Researcher: The target is an acyl carrier protein from Cytophagales: MYVSTTTSPAHSRPSIEQQVFRIISKRKAIRASRVRKTASLARDLRFDTVDVVDIILELERNFSIVIPDEVPLYTVGDFVRYVRDHAAAA

The starting antibody Fv, numbered sequentially along each chain, is: VH: QVQLVQSGAEVKKPGSSVKVSCKASGGTFGRSVINWVRQAPGQGLEWMGGILPAFSLTNYAQKFQGRVTITADKSTSTAYMELSSLRSEDTAVYYCARIPVGIGSPGHALDVWGQGTTVTVSS VL: QSVLTQPPSASGTPGQRVTISCSGSSSLTDRGGINWYQQLPGTAPKLLIYDNNKRPSGVPDRFSGSKSGTSASLAISGLQSEDEADYYCAAIDSRNSERVFGGGIKLTVL

Modeller: All structures and binding outcomes here are computed predictions, not measurements.

Researcher: The first variant changes VH Phe55 to Met, Asn59 to Tyr, Val101 to His and Ile103 to Tyr. On the target, these touch Val52 and Leu73; Thr49; Val53 and Ile56; and, faintly, Glu60, respectively. Does it reduce predicted affinity?

Modeller: Yes, it does. VH His101 and Tyr103 gain hydrogen bonds, but the bond to target Thr49 goes, as does position 101's packing against target Val53 and Ile56. Those losses may outweigh the gains.

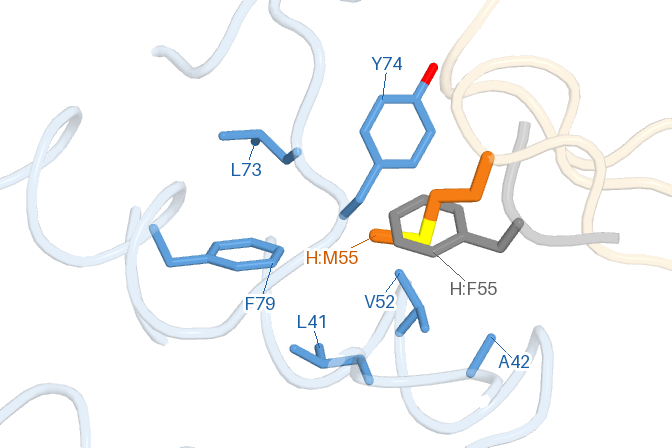
VH Phe55 (gray) to Met (orange), with target Val52, Leu73, Tyr74 and Phe79 (blue). These views use one predicted model apiece and draw its polar contacts as dashes; the text follows the consensus of the predictions, so the two can differ.

Researcher: Next come VH Arg31 to Asn, Ala54 to Ser and Val101 to Leu, with VL Thr29 to Asp. VH Arg31 meets target Asp69, Ala54 grazes target Tyr74, and VL Thr29 lacks steady contact. Stronger, weaker or unchanged?

Modeller: No change is predicted. VH Asn31 bonds to the target backbone, and Leu101 preserves valine's contacts with target Val53 and Ile56, suggesting either aliphatic side chain fits.

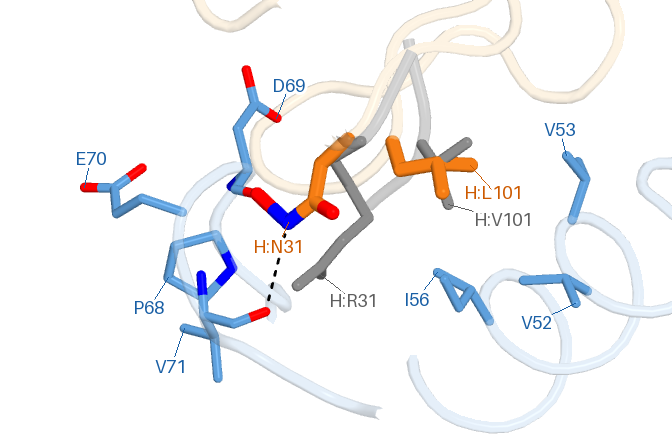
VH Arg31 to Asn and Val101 to Leu, with target Val53, Ile56, Asp69 and Val71.

Researcher: What's the verdict on VH Arg31 to Asn alone, beside target Asp69?

Modeller: Indifferent: no real change in predicted binding. Asparagine still touches target Asp69 and bonds to target Ile67's backbone, so it seems an adequate polar substitute.

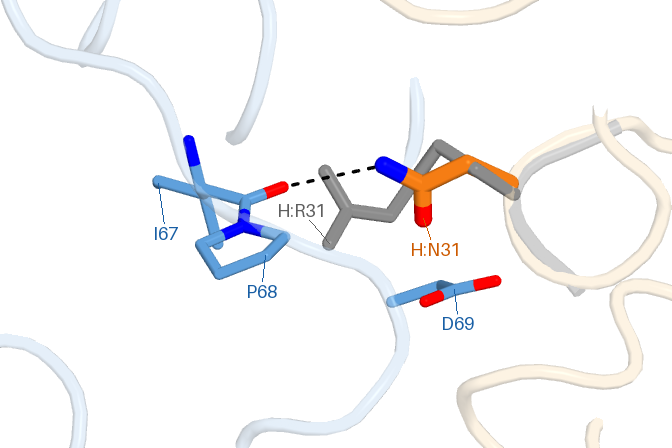
VH Arg31 to Asn, old binder overlaid on the new pose, with target Ile67 and Asp69.

Researcher: Take VH Thr28 to Asp, Val101 to Leu, Gly107 to Arg and His108 to Tyr. Thr28 hydrogen-bonds to target Asp69, Gly107 skims target Val53 and Leu57, and His108 contacts target Val50, Val53 and Asp54. What happens to affinity?

Modeller: It is predicted to fall. VH Arg107 reaches target Leu57 and Tyr108 keeps the bond to target Asp54, but VH Asp28 faces target Asp69. Repulsion between those carboxylates may contribute.

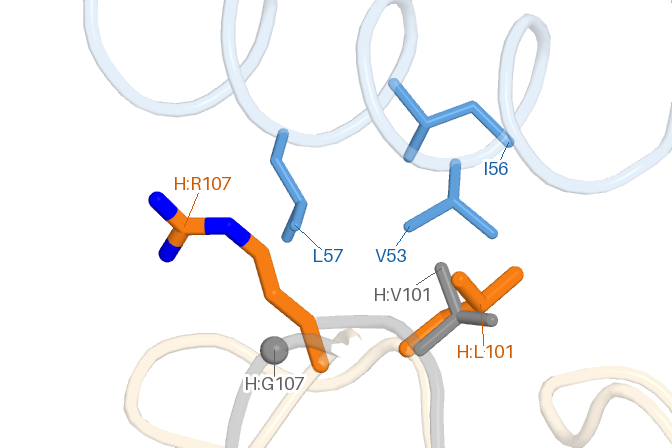
VH Val101 to Leu and Gly107 to Arg, old binder overlaid, with target Val53, Ile56 and Leu57.

Researcher: Now VH Ala54 to Ser, Ile99 to Val and Ile103 to Leu, plus VL Thr29 to Ile. The originals at most brush target Tyr74 and Glu60. Is this predicted to bind better?

Modeller: No, comparably. VH Leu103 gains target Val66, while VL Arg31 leaves target Val50. These peripheral substitutions probably alter too little to matter.

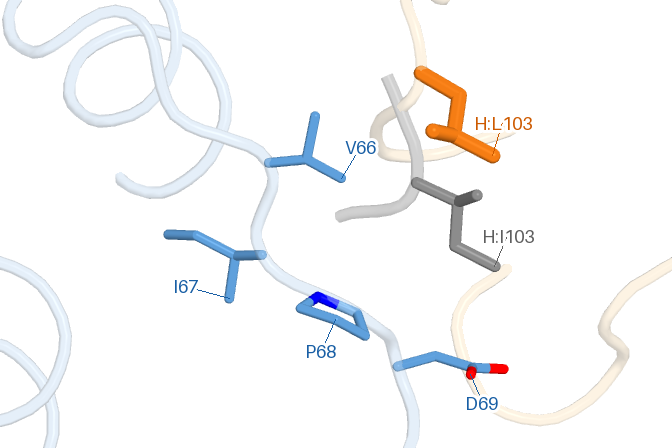
VH Ile103 to Leu, with target Val66 through Asp69.

Researcher: Would VH Ile103 to Gly, removing a side chain where the loop only grazes target Glu60, loosen the grip?

Modeller: No, the modelled grip tightens, and this becomes the template. The backbones of VH Gly103 and Gly104 both hydrogen-bond to target Glu60. Glycine's flexibility probably helps the loop turn its amides toward the carboxylate.

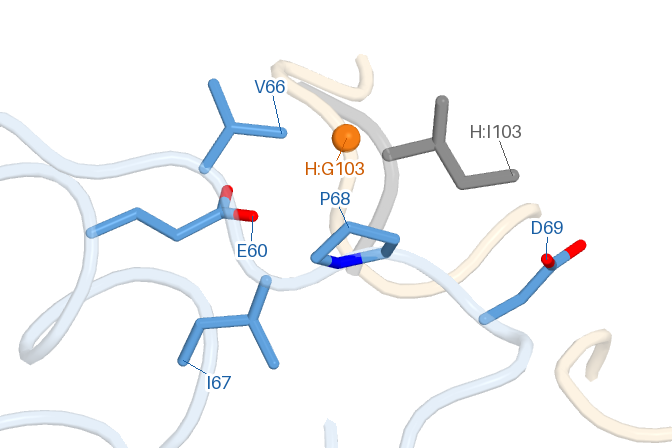
VH Ile103 to Gly, with target Glu60, Val66 and Ile67.

Researcher: On that template come VH Thr28 to Asp, Gly103 to Asn, Gly107 to Pro and His108 to Tyr. The old residues meet target Asp69, Glu60, Leu57 (lightly) and Asp54, respectively. Does affinity drop?

Modeller: Yes, the predicted drop is large. VH Asn103 retains its backbone bond to target Glu60, but VH Gly104 loses its own, and Asp28 again confronts target Asp69. Loop distortion and repulsion are plausible causes, though neither is isolated.

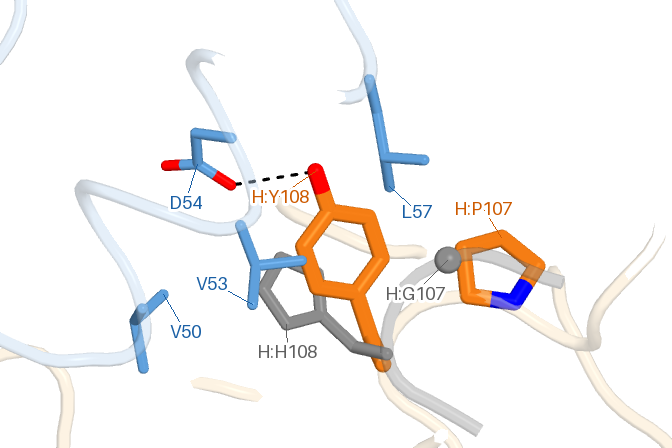
VH His108 to Tyr and Gly107 to Pro, with target Val53, Asp54 and Leu57.

Researcher: In this template, VH Arg31 bonds to the backbone of target Pro68, Asp69 and Val71. Is Arg31 to Tyr stronger, weaker or unchanged?

Modeller: Weaker, by prediction. Tyrosine rests against target Asp69 and Pro72 without those bonds. Since asparagine is tolerated earlier, hydrogen bonding to this backbone seems more important than positive charge.

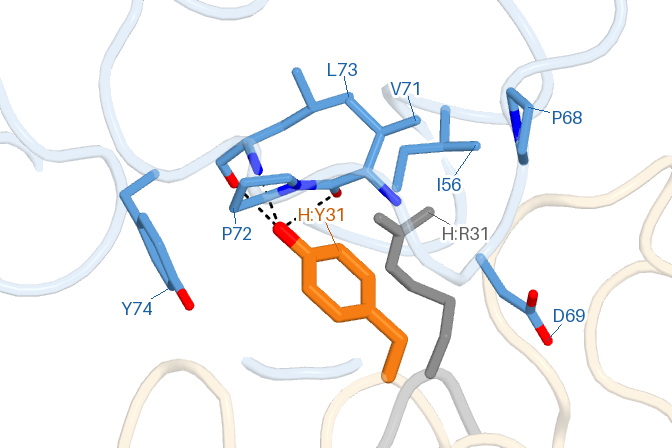
VH Arg31 to Tyr, with target Pro68, Asp69, Val71 and Pro72.

Researcher: What's the verdict on VL Arg95 to Ser, where arginine has no lasting target contact?

Modeller: Predicted binding is essentially unchanged. Serine makes no lasting contact either, so the position probably contributes little.

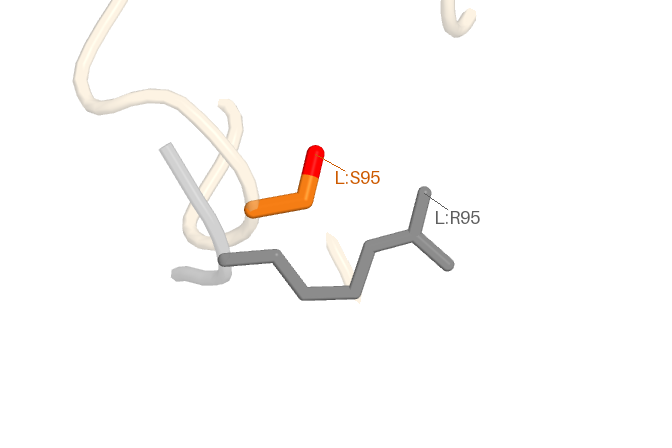
VL Arg95 to Ser, with no target residue near enough to draw.

Researcher: VH Gly103 bonds to target Glu60, and VL Arg99 brushes target Thr49 and Val50. What do Gly103 to Pro and Arg99 to Asp together do to affinity?

Modeller: They lower it in the prediction. VH Pro103 touches target Val66 but has no amide hydrogen for Glu60, a likely cost. VL Asp99 makes no steady contact, and VH Thr28 and Arg31 also lose hydrogen bonds, so blame remains uncertain.

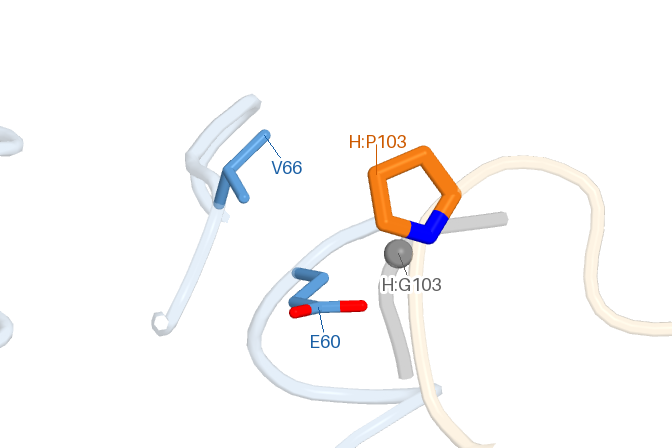
VH Gly103 to Pro, old binder overlaid, with target Glu60 and Val66.

Researcher: VH Gly102 skims target Ile56, Glu60 and Ile67, while VH Gly104 bonds to that glutamate. Is Gly102 to Pro with Gly104 to Ile predicted to bind better?

Modeller: No, far worse. VH Pro102 settles against target Ile56, but Ile104 loses contact, and VH Thr28 loses its bond to target Asp69. The loop may need a shape that these glycines allow.

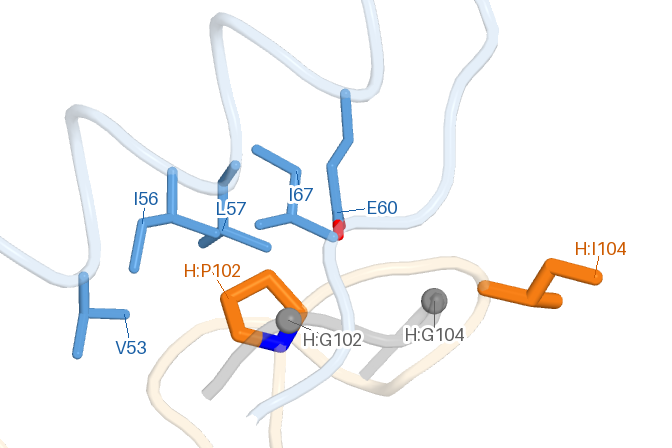
VH Gly102 to Pro and Gly104 to Ile, with target Ile56, Glu60 and Ile67.

Researcher: Consider VH Thr58 to Leu and Gly103 to Glu, with VL Ile92 to Ala and Ser97 to Asp. VH Thr58 grazes target Thr49; both VL residues touch target Val50, and Ser97 bonds to target Asp48. Would the grip loosen?

Modeller: No, the expected grip stays about the same. VH Glu103 keeps the backbone bond to target Glu60 and adds bonds to target Ile67 and Asp69. Such gains may offset placing both new carboxylates near target acids.

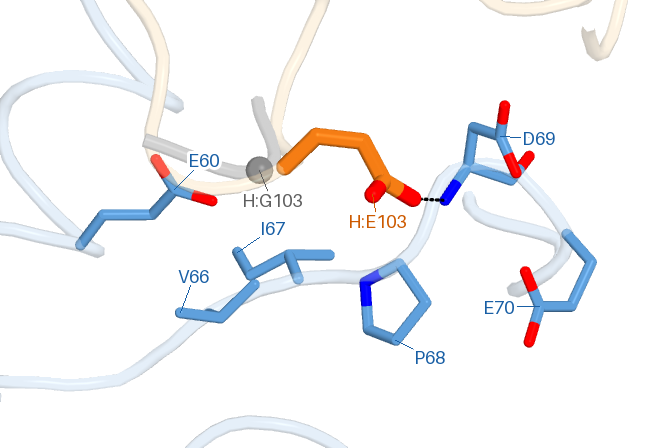
VH Gly103 to Glu, with target Glu60, Ile67, Asp69 and Glu70.

Researcher: Next are VH Thr58 to Ile, Gly104 to Gln and Gly107 to Ala, with VL Ser97 to Gly. Of these, Gly104 and Ser97 supply hydrogen bonds, to target Glu60 and Asp48. Does this reduce affinity?

Modeller: Yes, computed affinity falls. Both bonds disappear, and none of the replacements makes firm contact, which probably explains the loss.

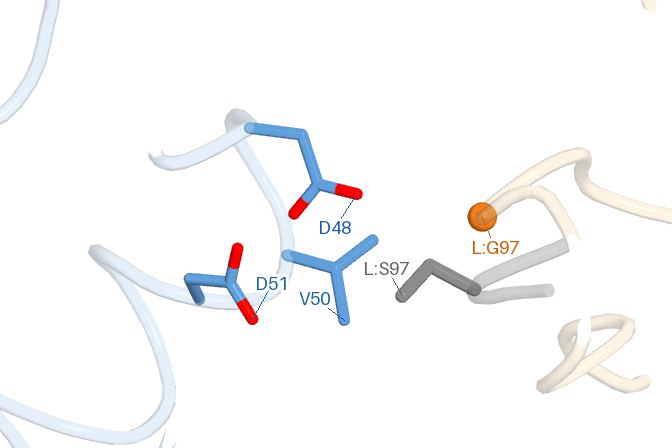
VL Ser97 to Gly, with target Asp48, Val50 and Asp51.

Researcher: VH Leu57 lies against target Ala42, Phe47 and Asp48, while VL Asp51 scarcely reaches target Arg61. Where does VH Leu57 to Ile with VL Asp51 to Glu belong: stronger, weaker or unchanged?

Modeller: Predicted stronger, and it becomes the template. VL Glu51 forms a salt bridge with target Arg61, probably because its extra methylene adds reach. VH Ile57 contacts target Ala42, Asp48 and Thr49. Either mutation could contribute.

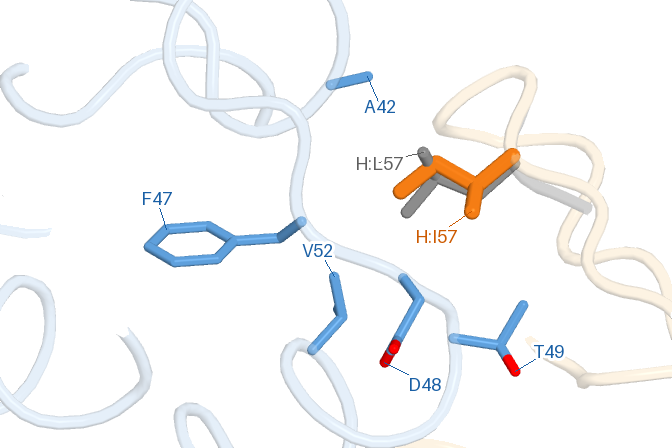
VH Leu57 to Ile, with target Ala42, Phe47, Asp48 and Thr49.

Researcher: What's the verdict on VH Thr28 to Ser, Ala54 to Ser and Ser105 to Gly, with VL Ile92 to Val? Here Thr28 touches target Asp69 without bonding, Ala54 lacks steady contact, Ser105 grazes target Leu57, Glu60 and Arg61, and Ile92 meets target Val50.

Modeller: Favorable: stronger predicted binding, so all four are kept. VH Ser28 hydrogen-bonds to target Asp69, VL Val92 retains target Val50, and the other two make only glancing contact. The restored bond may help, but its effect isn't isolated.

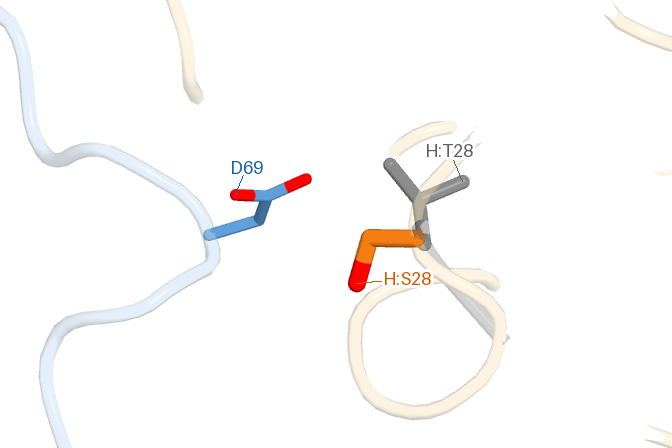
VH Thr28 to Ser, with target Asp69.

Researcher: Which design is best overall?

Modeller: That last template, predicted to bind far better than the start. It carries VH Thr28 to Ser, Ala54 to Ser, Leu57 to Ile, Ile103 to Gly and Ser105 to Gly, plus VL Asp51 to Glu and Ile92 to Val: VH: QVQLVQSGAEVKKPGSSVKVSCKASGGSFGRSVINWVRQAPGQGLEWMGGILPSFSITNYAQKFQGRVTITADKSTSTAYMELSSLRSEDTAVYYCARIPVGGGGPGHALDVWGQGTTVTVSS VL: QSVLTQPPSASGTPGQRVTISCSGSSSLTDRGGINWYQQLPGTAPKLLIYENNKRPSGVPDRFSGSKSGTSASLAISGLQSEDEADYYCAAVDSRNSERVFGGGIKLTVL

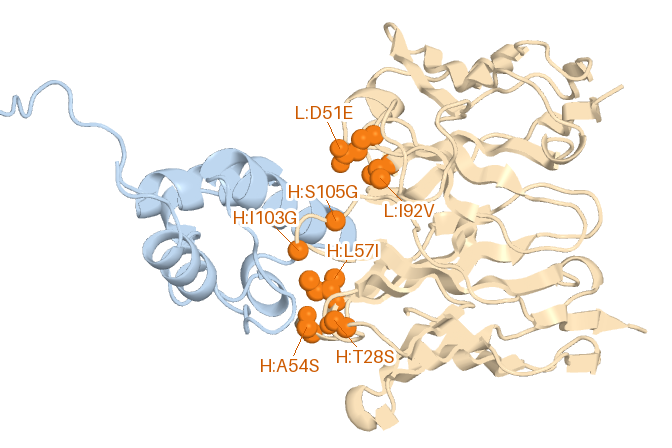
The final complex, with the target pale blue, the binder pale orange and changed side chains as orange spheres.

Researcher: What does this target want from a binder?

Modeller: The predictions favor nonpolar side chains over its hydrophobic surface: VH Leu52 and Phe55 on target Val52, VH Ile57 on target Ala42 and Phe47, VH Val101 on target Val53 and Ile56, and VL Val92 on target Val50.

They also favor polar partners: VH Ser28 and Arg31 at the target's Asp69 loop, VH Asn59 at target Thr49, VL Ser97 at target Asp48, VH His108 and VL Arg31 at target Asp54, and VL Glu51 at target Arg61. The clearest single gain is glycine at VH 103, which joins Gly104 in offering backbone bonds to target Glu60.

They disfavor tyrosine at VH 31. On evidence from combined mutations only, they also argue against aspartate at VH 28, tyrosine at VH 108, replacing VH Gly104, and proline at VH 102, 103 or 107.